The target is a DUF4174 domain-containing protein from Sphingomonas, and the binder is a helical minibinder of 81 residues.

Target sequence: MVILLAVALAASPTLAQMRWDRRVLIVAAPSPQDPELAEQRRILDNWTTKRDERDLTVVEIVGDQVRGAGDNAPALRRKFRLPPTFTAILIGKDGGENLRSAHPFPAVVLERTIDAMPMRRAGRR

Starting binder: SEDEEQDDRDYAEVMRIVKTQDLDDPEVIKRIKEILRRLDARGRSPKFFIEIMTAIFQRATPKVGLELMQAAGITVNPKSW

This is the structural model for those sequences.
């Protein structure tokens, strides 16, 4: 009996697969050099513990590349009607769009907004 | 430029209001909304946006914070989970 130990390269889940499990922050930019992308990354890198406590997955859509989700960039750009400029979108666990902005979200806005969601107010994750 | 100077004045005024006045007073909220709408209409500075929203959320109730986010050009759909 030959047992192949296949190390499965874990594919990122799709947004549909994350529904009811994760909140999602969409961070969309036209290029890697977008200064608002850099700013949003800095905010999030300084907010990792509280982000993890809130089950928040960051999904970056930069040009034609997606990081953090298994969906492709054209599909996500169409789904969220993304303009050619920086856009950030907070998606609740129900898959619904909660916030949309042309500018990066400060951590306190994300924290207070998530904590006002029905599941959080009920004392759950 | 004239737009940059107006943005600086609007930023200073709104930050002063947010830090010093009663954010539950309807007249204060109305005045902040007017300034935020002006800043949003000019399409200005992500730095000002981030700093203003941070200051608001340090003091505002969730309801007032939501109203002021809308005035700043954020689309809000409050029924998400």
């Amino acid at each position: 009996m030959v047992i192949l130990l296949a190390v499965a390269l874990a594919a990122s889940p799709t947004l549909a697969q994350m529904r009811w499990d994760r909140r999602v922050l969409i961070v969309a930019a036209p290029s890697p050099q977008d200064p608002e992308l850099a700013e949003q990354r800095r905010i999030l890198d300084n907010w990792t513990t509280k982000r993890d406590e809130r089950d928040l997955t960051v999904v970056e859509i930069v040009g034609d590349q997606v990081r953090g989700a298994g969906d492709n960039a054209p599909a996500l750009r169409r789904k969220f009607r993304l303009p050619p400029t920086f856009t950030a979108i907070l998606i609740g666990k129900d898959g619904g769009e909660n916030l949309r902005s042309a500018h990066p979200f400060p951590a306190v806005v994300l924290e207070r907004t998530i904590d006002a969601m029905p599941m959080r107010r009920a004392g759950r994750r | 430029s004239e737009d940059e100077e107006q943005d600086d004045r609007d930023y200073a005024e709104v930050m002063r209001i947010v830090k010093t006045q009663d954010l539950d007073d309807p007249e204060v909220i109305k005045r902040i909304k007017e300034i935020l709408r002006r800043l949003d209409a000019r399409g200005r500075s992500p730095k000002f946006f981030i700093e203003i929203m941070t200051a608001i959320f340090q003091r505002a109730t969730p309801k007032v914070g939501l109203e002021l986010m809308q005035a700043a050009g954020i689309t809000v759909n409050p029924k998400s989970w």

The site on the target includes a strand from N98 to S101, a loop from H103 to P106, a helix bearing V108, V109 and R112, and another bearing the acidic E36 and E39. Every structure here, and every rise, fall or tie in binding, is computed rather than measured. Each mutant is made from the running best and compared with it.

Problem: M69, in the binder's fourth helix, rests against target L99. Is M69->N deleterious to binding?

Solution: Yes, it is predicted to be deleterious, and the start remains the running best. N69 only grazes target L99 and V109, and binder W81 loses target M119. A polar amide probably suits this greasy patch poorly.

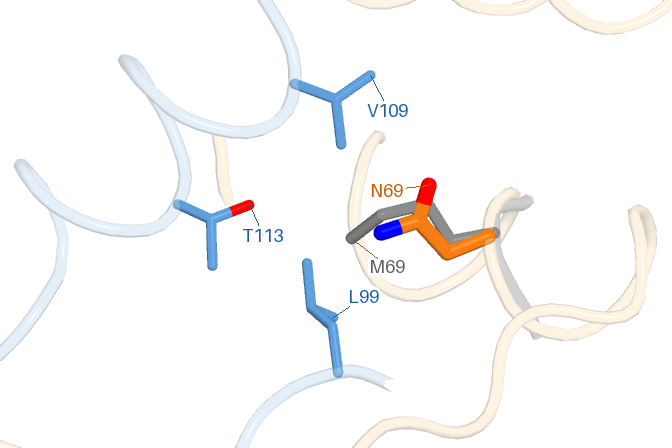
M69->N beside target L99, V109 and T113, with the old side chain gray, the new one orange and target residues blue. These views use one predicted model apiece and draw its polar contacts as dashes; only those that persist from model to model count as bonds in the text.

Problem: P46, in the binder's third helix, lies against target E36. Which direction does affinity move with P46->S?

Solution: Sharply upward in the prediction, making this the running best. S46 touches and hydrogen-bonds to both target E36 and H103. Its small hydroxyl likely bridges two polar groups in a way proline's ring cannot.

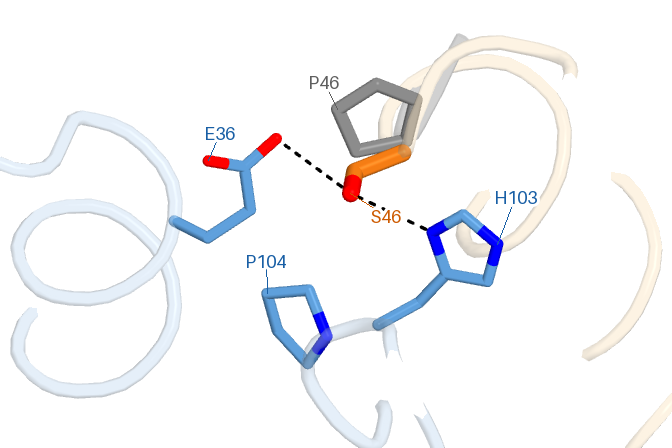
P46->S with target E36, H103 and P104.

Problem: P62, in the binder's fourth helix, has no lasting contact with the target. Gain, loss or no change from P62->L?

Solution: A predicted gain, and it is carried forward. L62 reaches target R112, where its branched hydrocarbon may cover the nonpolar stem of the arginine. Binder M69 also picks up target V109, while binder I74 trades target L99 and F105 for S101.

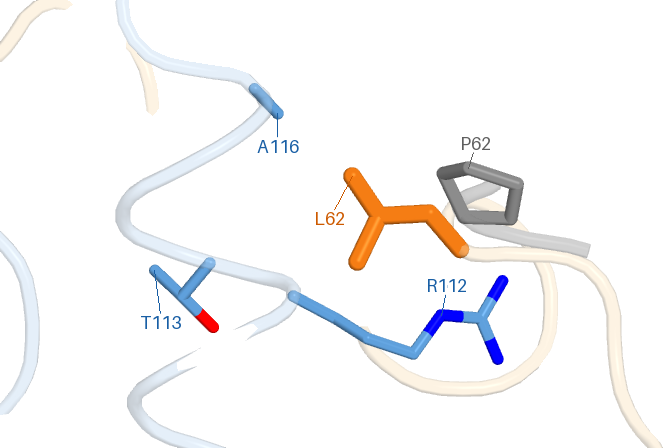
P62->L with target R112, T113 and A116.

Problem: F49, in the binder's third helix, leans on target H103. Hypothetically, would F49->R make binding worse or better?

Solution: Far worse, as modelled, so F49 stays. R49 still meets H103, and binder I50 gains contact with target I43 and P106, but binder S46 loses its packing against target E36. A flexible, charged chain is probably a poor substitute for a flat ring beside the histidine.

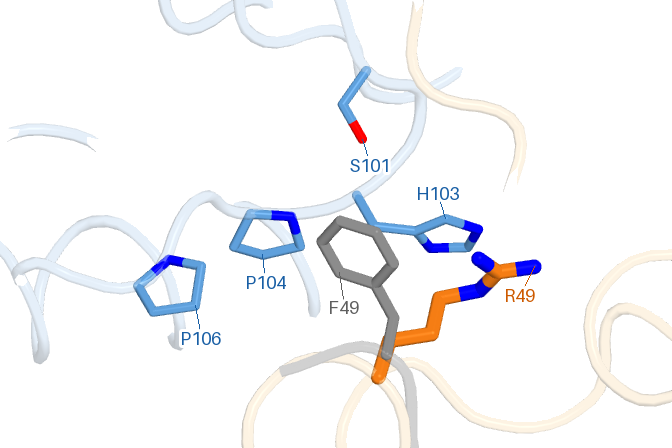
F49->R with target S101, H103, P104 and P106.

Problem: In the binder's tail loop, I74 touches target S101, while W81 touches target W20, D94, P118 and M119 and hydrogen-bonds to D94 through its backbone. Would you expect I74->V + W81->F to destabilise the complex?

Solution: No, the complex is predicted to be stabilised, and both changes join the running best. V74 contacts target L99 as well as S101, and F81 occupies a different patch, target L99, T113 and A116. The smaller side chains may let the tail settle around L99, though neither can be credited alone.

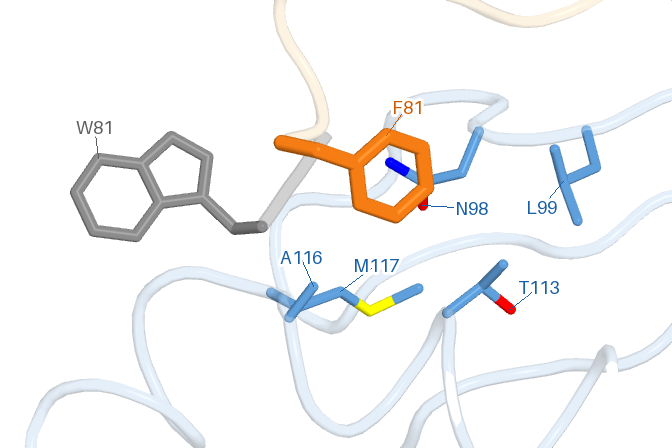
W81->F with target N98, L99, T113, A116 and M117, the old binder overlaid on the new pose.

Problem: Binder Q58, in the third helix, has no stable target partner, and S80, in the tail, touches and hydrogen-bonds to target N98. How would binding shift with Q58->E + S80->A?

Solution: It is not expected to shift, and the pair is set aside. E58 finds no partner either, and A80 still touches N98. The lost hydrogen bond may be worth little where water can replace it.

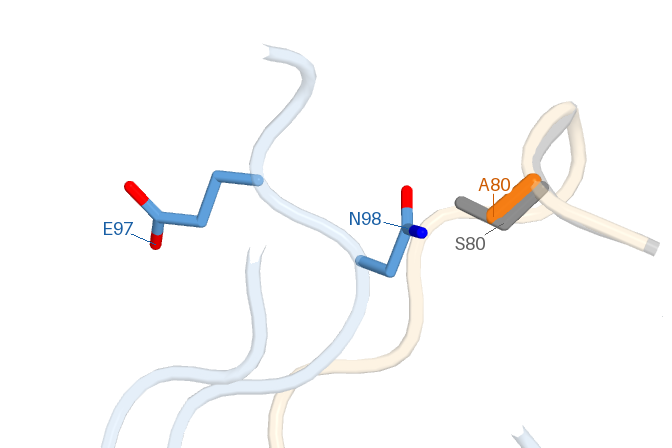
S80->A with target E97 and N98.

Problem: T54, in the binder's third helix, sits against target V108. Is T54->Y deleterious to binding?

Solution: No, it is computed to be neutral, and T54 stays. Y54 meets the same valine, while binder V74 gains target F105 and binder F81 loses target L99. The large ring seems to offer V108 little beyond what threonine provides.

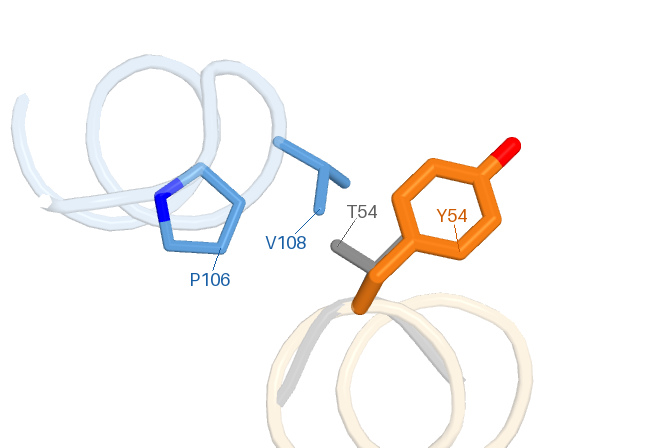
T54->Y with target P106 and V108.

Problem: Binder Y11, in the first helix, makes no regular target contact, while tail residue S80 hydrogen-bonds to target N98. Which direction does affinity move with Y11->F + S80->A?

Solution: Nowhere; predicted affinity stays put, as does the running best. F11 remains out of contact and A80 rests on N98 without the bond, suggesting that neither hydroxyl matters much.

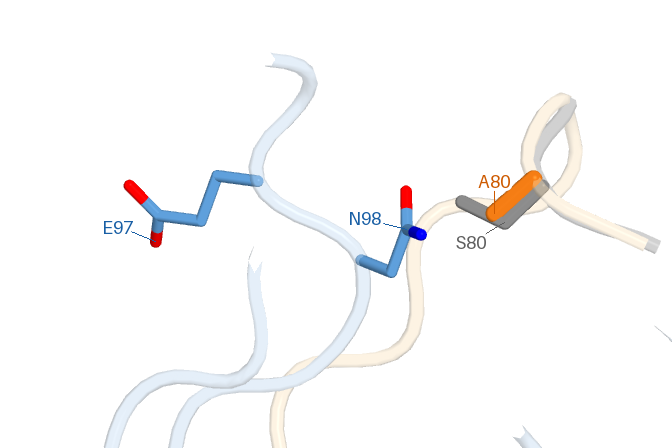
S80->A beside target E97 and N98.

Problem: In the binder's third helix, S46 hydrogen-bonds to target E36 and H103, and F49 lies against H103. Gain, loss or no change from S46->N + F49->Y?

Solution: A predicted loss, so neither is kept. Y49 holds on to H103, but N46 merely brushes it and makes neither hydrogen bond, and binder F81 leaves target L99. Losing the serine bridge is a plausible cause, although the tyrosine may share the blame.

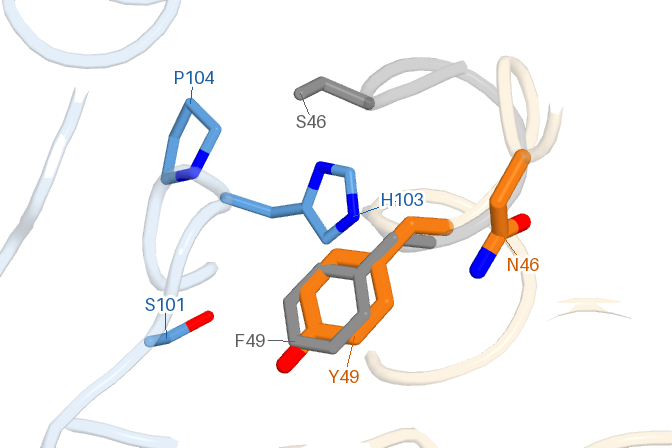
S46->N + F49->Y with target S101, H103 and P104, the old binder overlaid on the new pose.

Problem: Again binder S46 bridges target E36 and H103, with binder F49 against the histidine. Hypothetically, would S46->N + F49->W make binding worse or better?

Solution: Worse in the model, and the running best stands. W49 touches H103 and hydrogen-bonds to the backbone of target P104, but N46 only rests against E36. Binder I50, F57 and F81 lose packing with target E39, R112 and L99, respectively. The new bond apparently cannot repay these losses, and the two changes cannot be judged separately.

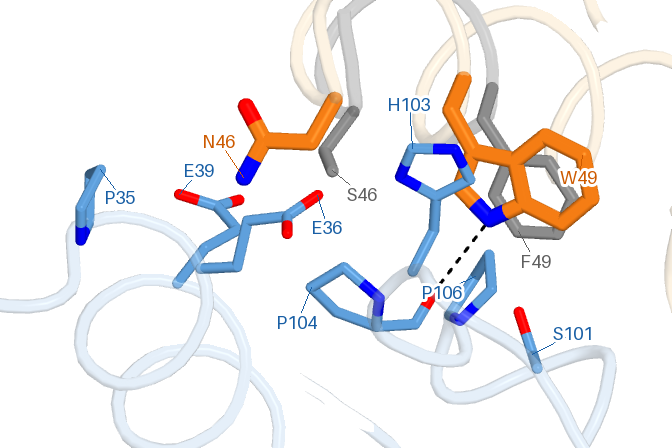
S46->N + F49->W with target P35, E36, E39, S101, H103, P104 and P106.

Problem: M69, in the binder's fourth helix, now covers target L99 and V109. Would you expect M69->Q to destabilise the complex?

Solution: Yes, the modelled complex is destabilised, so M69 stays. Q69 only skims target L99, F105 and V109, and binder F81 loses L99. Glutamine is close to methionine in length, which points to polarity as the trouble, as with asparagine.

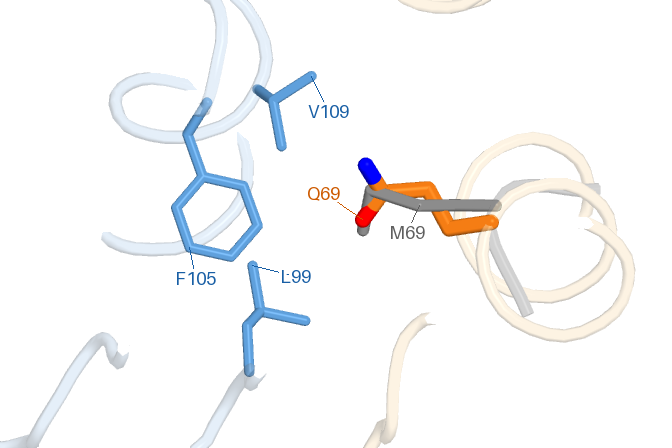
M69->Q with target L99, F105 and V109.

Problem: In the binder's fourth helix, G65 has no persistent target contact and M69 touches target L99 and V109. How would binding shift with G65->A + M69->A?

Solution: It is predicted to stay about level, and the pair is not adopted. Neither alanine steadily engages the target, and binder S46, V74 and F81 lose packing with target H103, S101 and L99, respectively. The contacts do not explain the tie. Perhaps a small nonpolar residue at 69 avoids the cost of burying an amide, or A65 compensates.

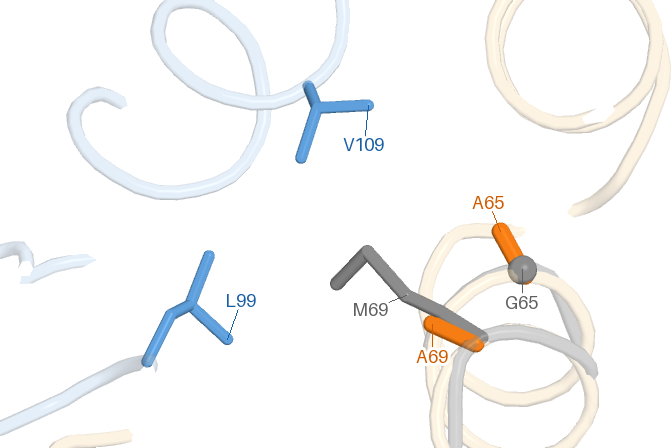
G65->A + M69->A with target L99 and V109.

Problem: Binder M69 lies across target L99 and V109. Is M69->L deleterious to binding?

Solution: No, the prediction is neutral, and methionine is retained. L69 keeps both contacts, although binder F81 slips off L99. One hydrophobic side chain seems able to stand in for another here.

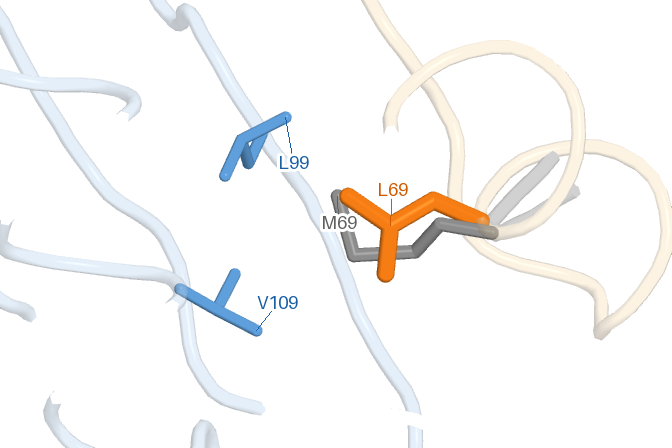
M69->L with target L99 and V109.

Problem: Binder R44, in the loop before the third helix, grazes target H103, and E51, within that helix, has no firm target contact. Gain, loss or no change from R44->L + E51->K?

Solution: No predicted change, and neither is kept. L44 still only grazes H103 and K51 finds no partner, while binder S46 and F81 lose packing with target H103 and L99, respectively. Both altered positions are probably too peripheral for their charges to count for much.

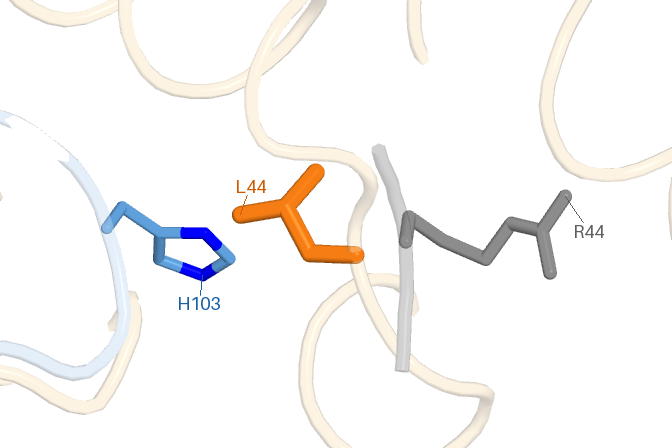
R44->L with target H103.

Problem: T75, in the binder's tail, shares a backbone-to-backbone hydrogen bond with target R100. Gain, loss or no change from T75->I?

Solution: No change in computed binding, so T75 stays. I75 keeps the bond and adds side-chain contact with R100. This position likely works through its main chain, which both residues supply.

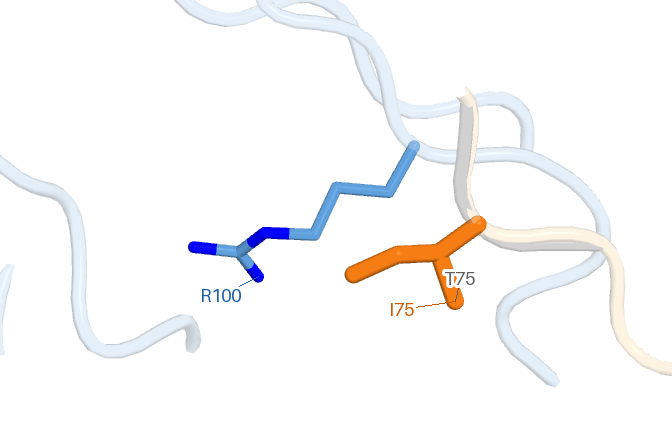
T75->I with target R100.

Problem: M53, in the binder's third helix, presses on target P106. Hypothetically, would M53->L make binding worse or better?

Solution: Neither, by the prediction, and M53 remains. L53 makes only glancing contact with target P106 and V109, so close packing here may contribute little.

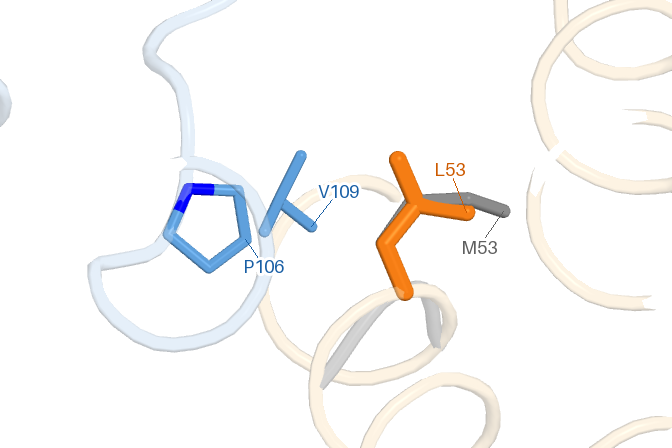
M53->L with target P106 and V109.

Problem: Binder F49 sets its ring against target H103. Would you expect F49->S to destabilise the complex?

Solution: Yes, destabilisation is predicted, and the mutant is dropped. S49 still touches H103, but binder S46 loses its packing there and binder F81 loses target L99. Together with the arginine result, this suggests that contact alone is insufficient and a broad nonpolar face matters.

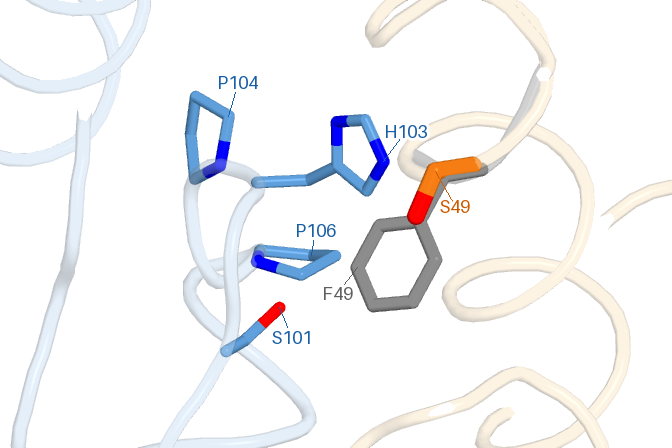
F49->S with target S101, H103, P104 and P106.

Problem: S80, in the binder's tail, touches and hydrogen-bonds to target N98. How would binding shift with S80->A alone?

Solution: Modelled binding holds about steady, and S80 stays. A80 keeps the contact without the bond. Isolating the change supports what the paired mutants suggest, that this hydrogen bond is dispensable.

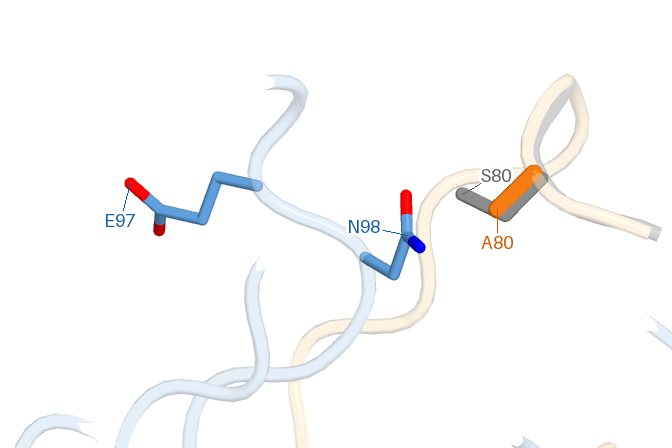
S80->A next to target E97 and N98.

Problem: S45, in the loop before the binder's third helix, lightly brushes target H103. Is S45->E deleterious to binding?

Solution: No, it is predicted to be neutral, and the running best is unchanged. E45 brushes H103 just as lightly, so its charge probably faces mostly water.

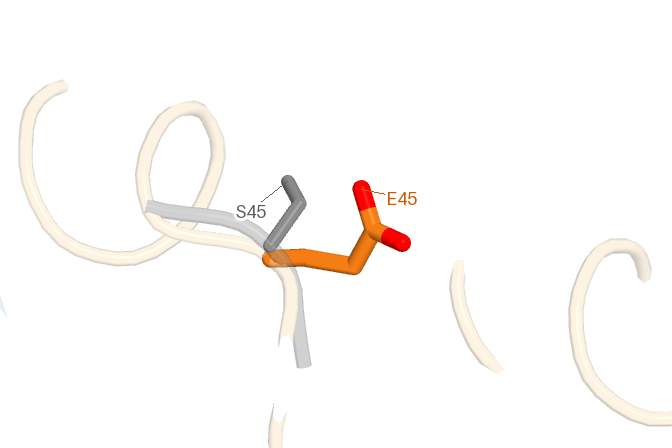
S45->E, with no target residue near enough to be drawn.

The best design overall carries P46->S + P62->L + I74->V + W81->F. It is predicted to bind far better than the start, and its interface is modelled with confidence.

Final binder: SEDEEQDDRDYAEVMRIVKTQDLDDPEVIKRIKEILRRLDARGRSSKFFIEIMTAIFQRATLKVGLELMQAAGVTVNPKSF

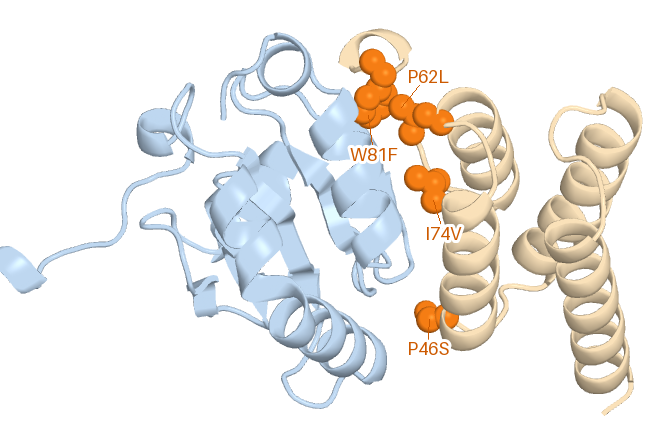
The whole final complex, with the target pale blue, the binder pale orange and side chains that differ from the start as orange spheres.

What does this target want from a binder? At the polar end of the site, the predictions favor serine at binder position 46, bridging target E36 and H103, and phenylalanine at 49 against that histidine. Across the middle they favor nonpolar side chains: leucine at 62 against target R112, and methionine or leucine at 69 over target L99 and V109. Binder I50 and F57 add packing around target P106 and V108, though no mutant tests them.

In the binder's tail, the predictions favor V74 and F81 as a pair around target L99, while the backbone at 75 and 77 hydrogen-bonds to the target strand. They tolerate the substitutions tried at binder positions 45, 53, 54, 75 and 80. They disfavor proline at 46, arginine or serine at 49, asparagine at 46 combined with a larger ring at 49, and polar amides at 69.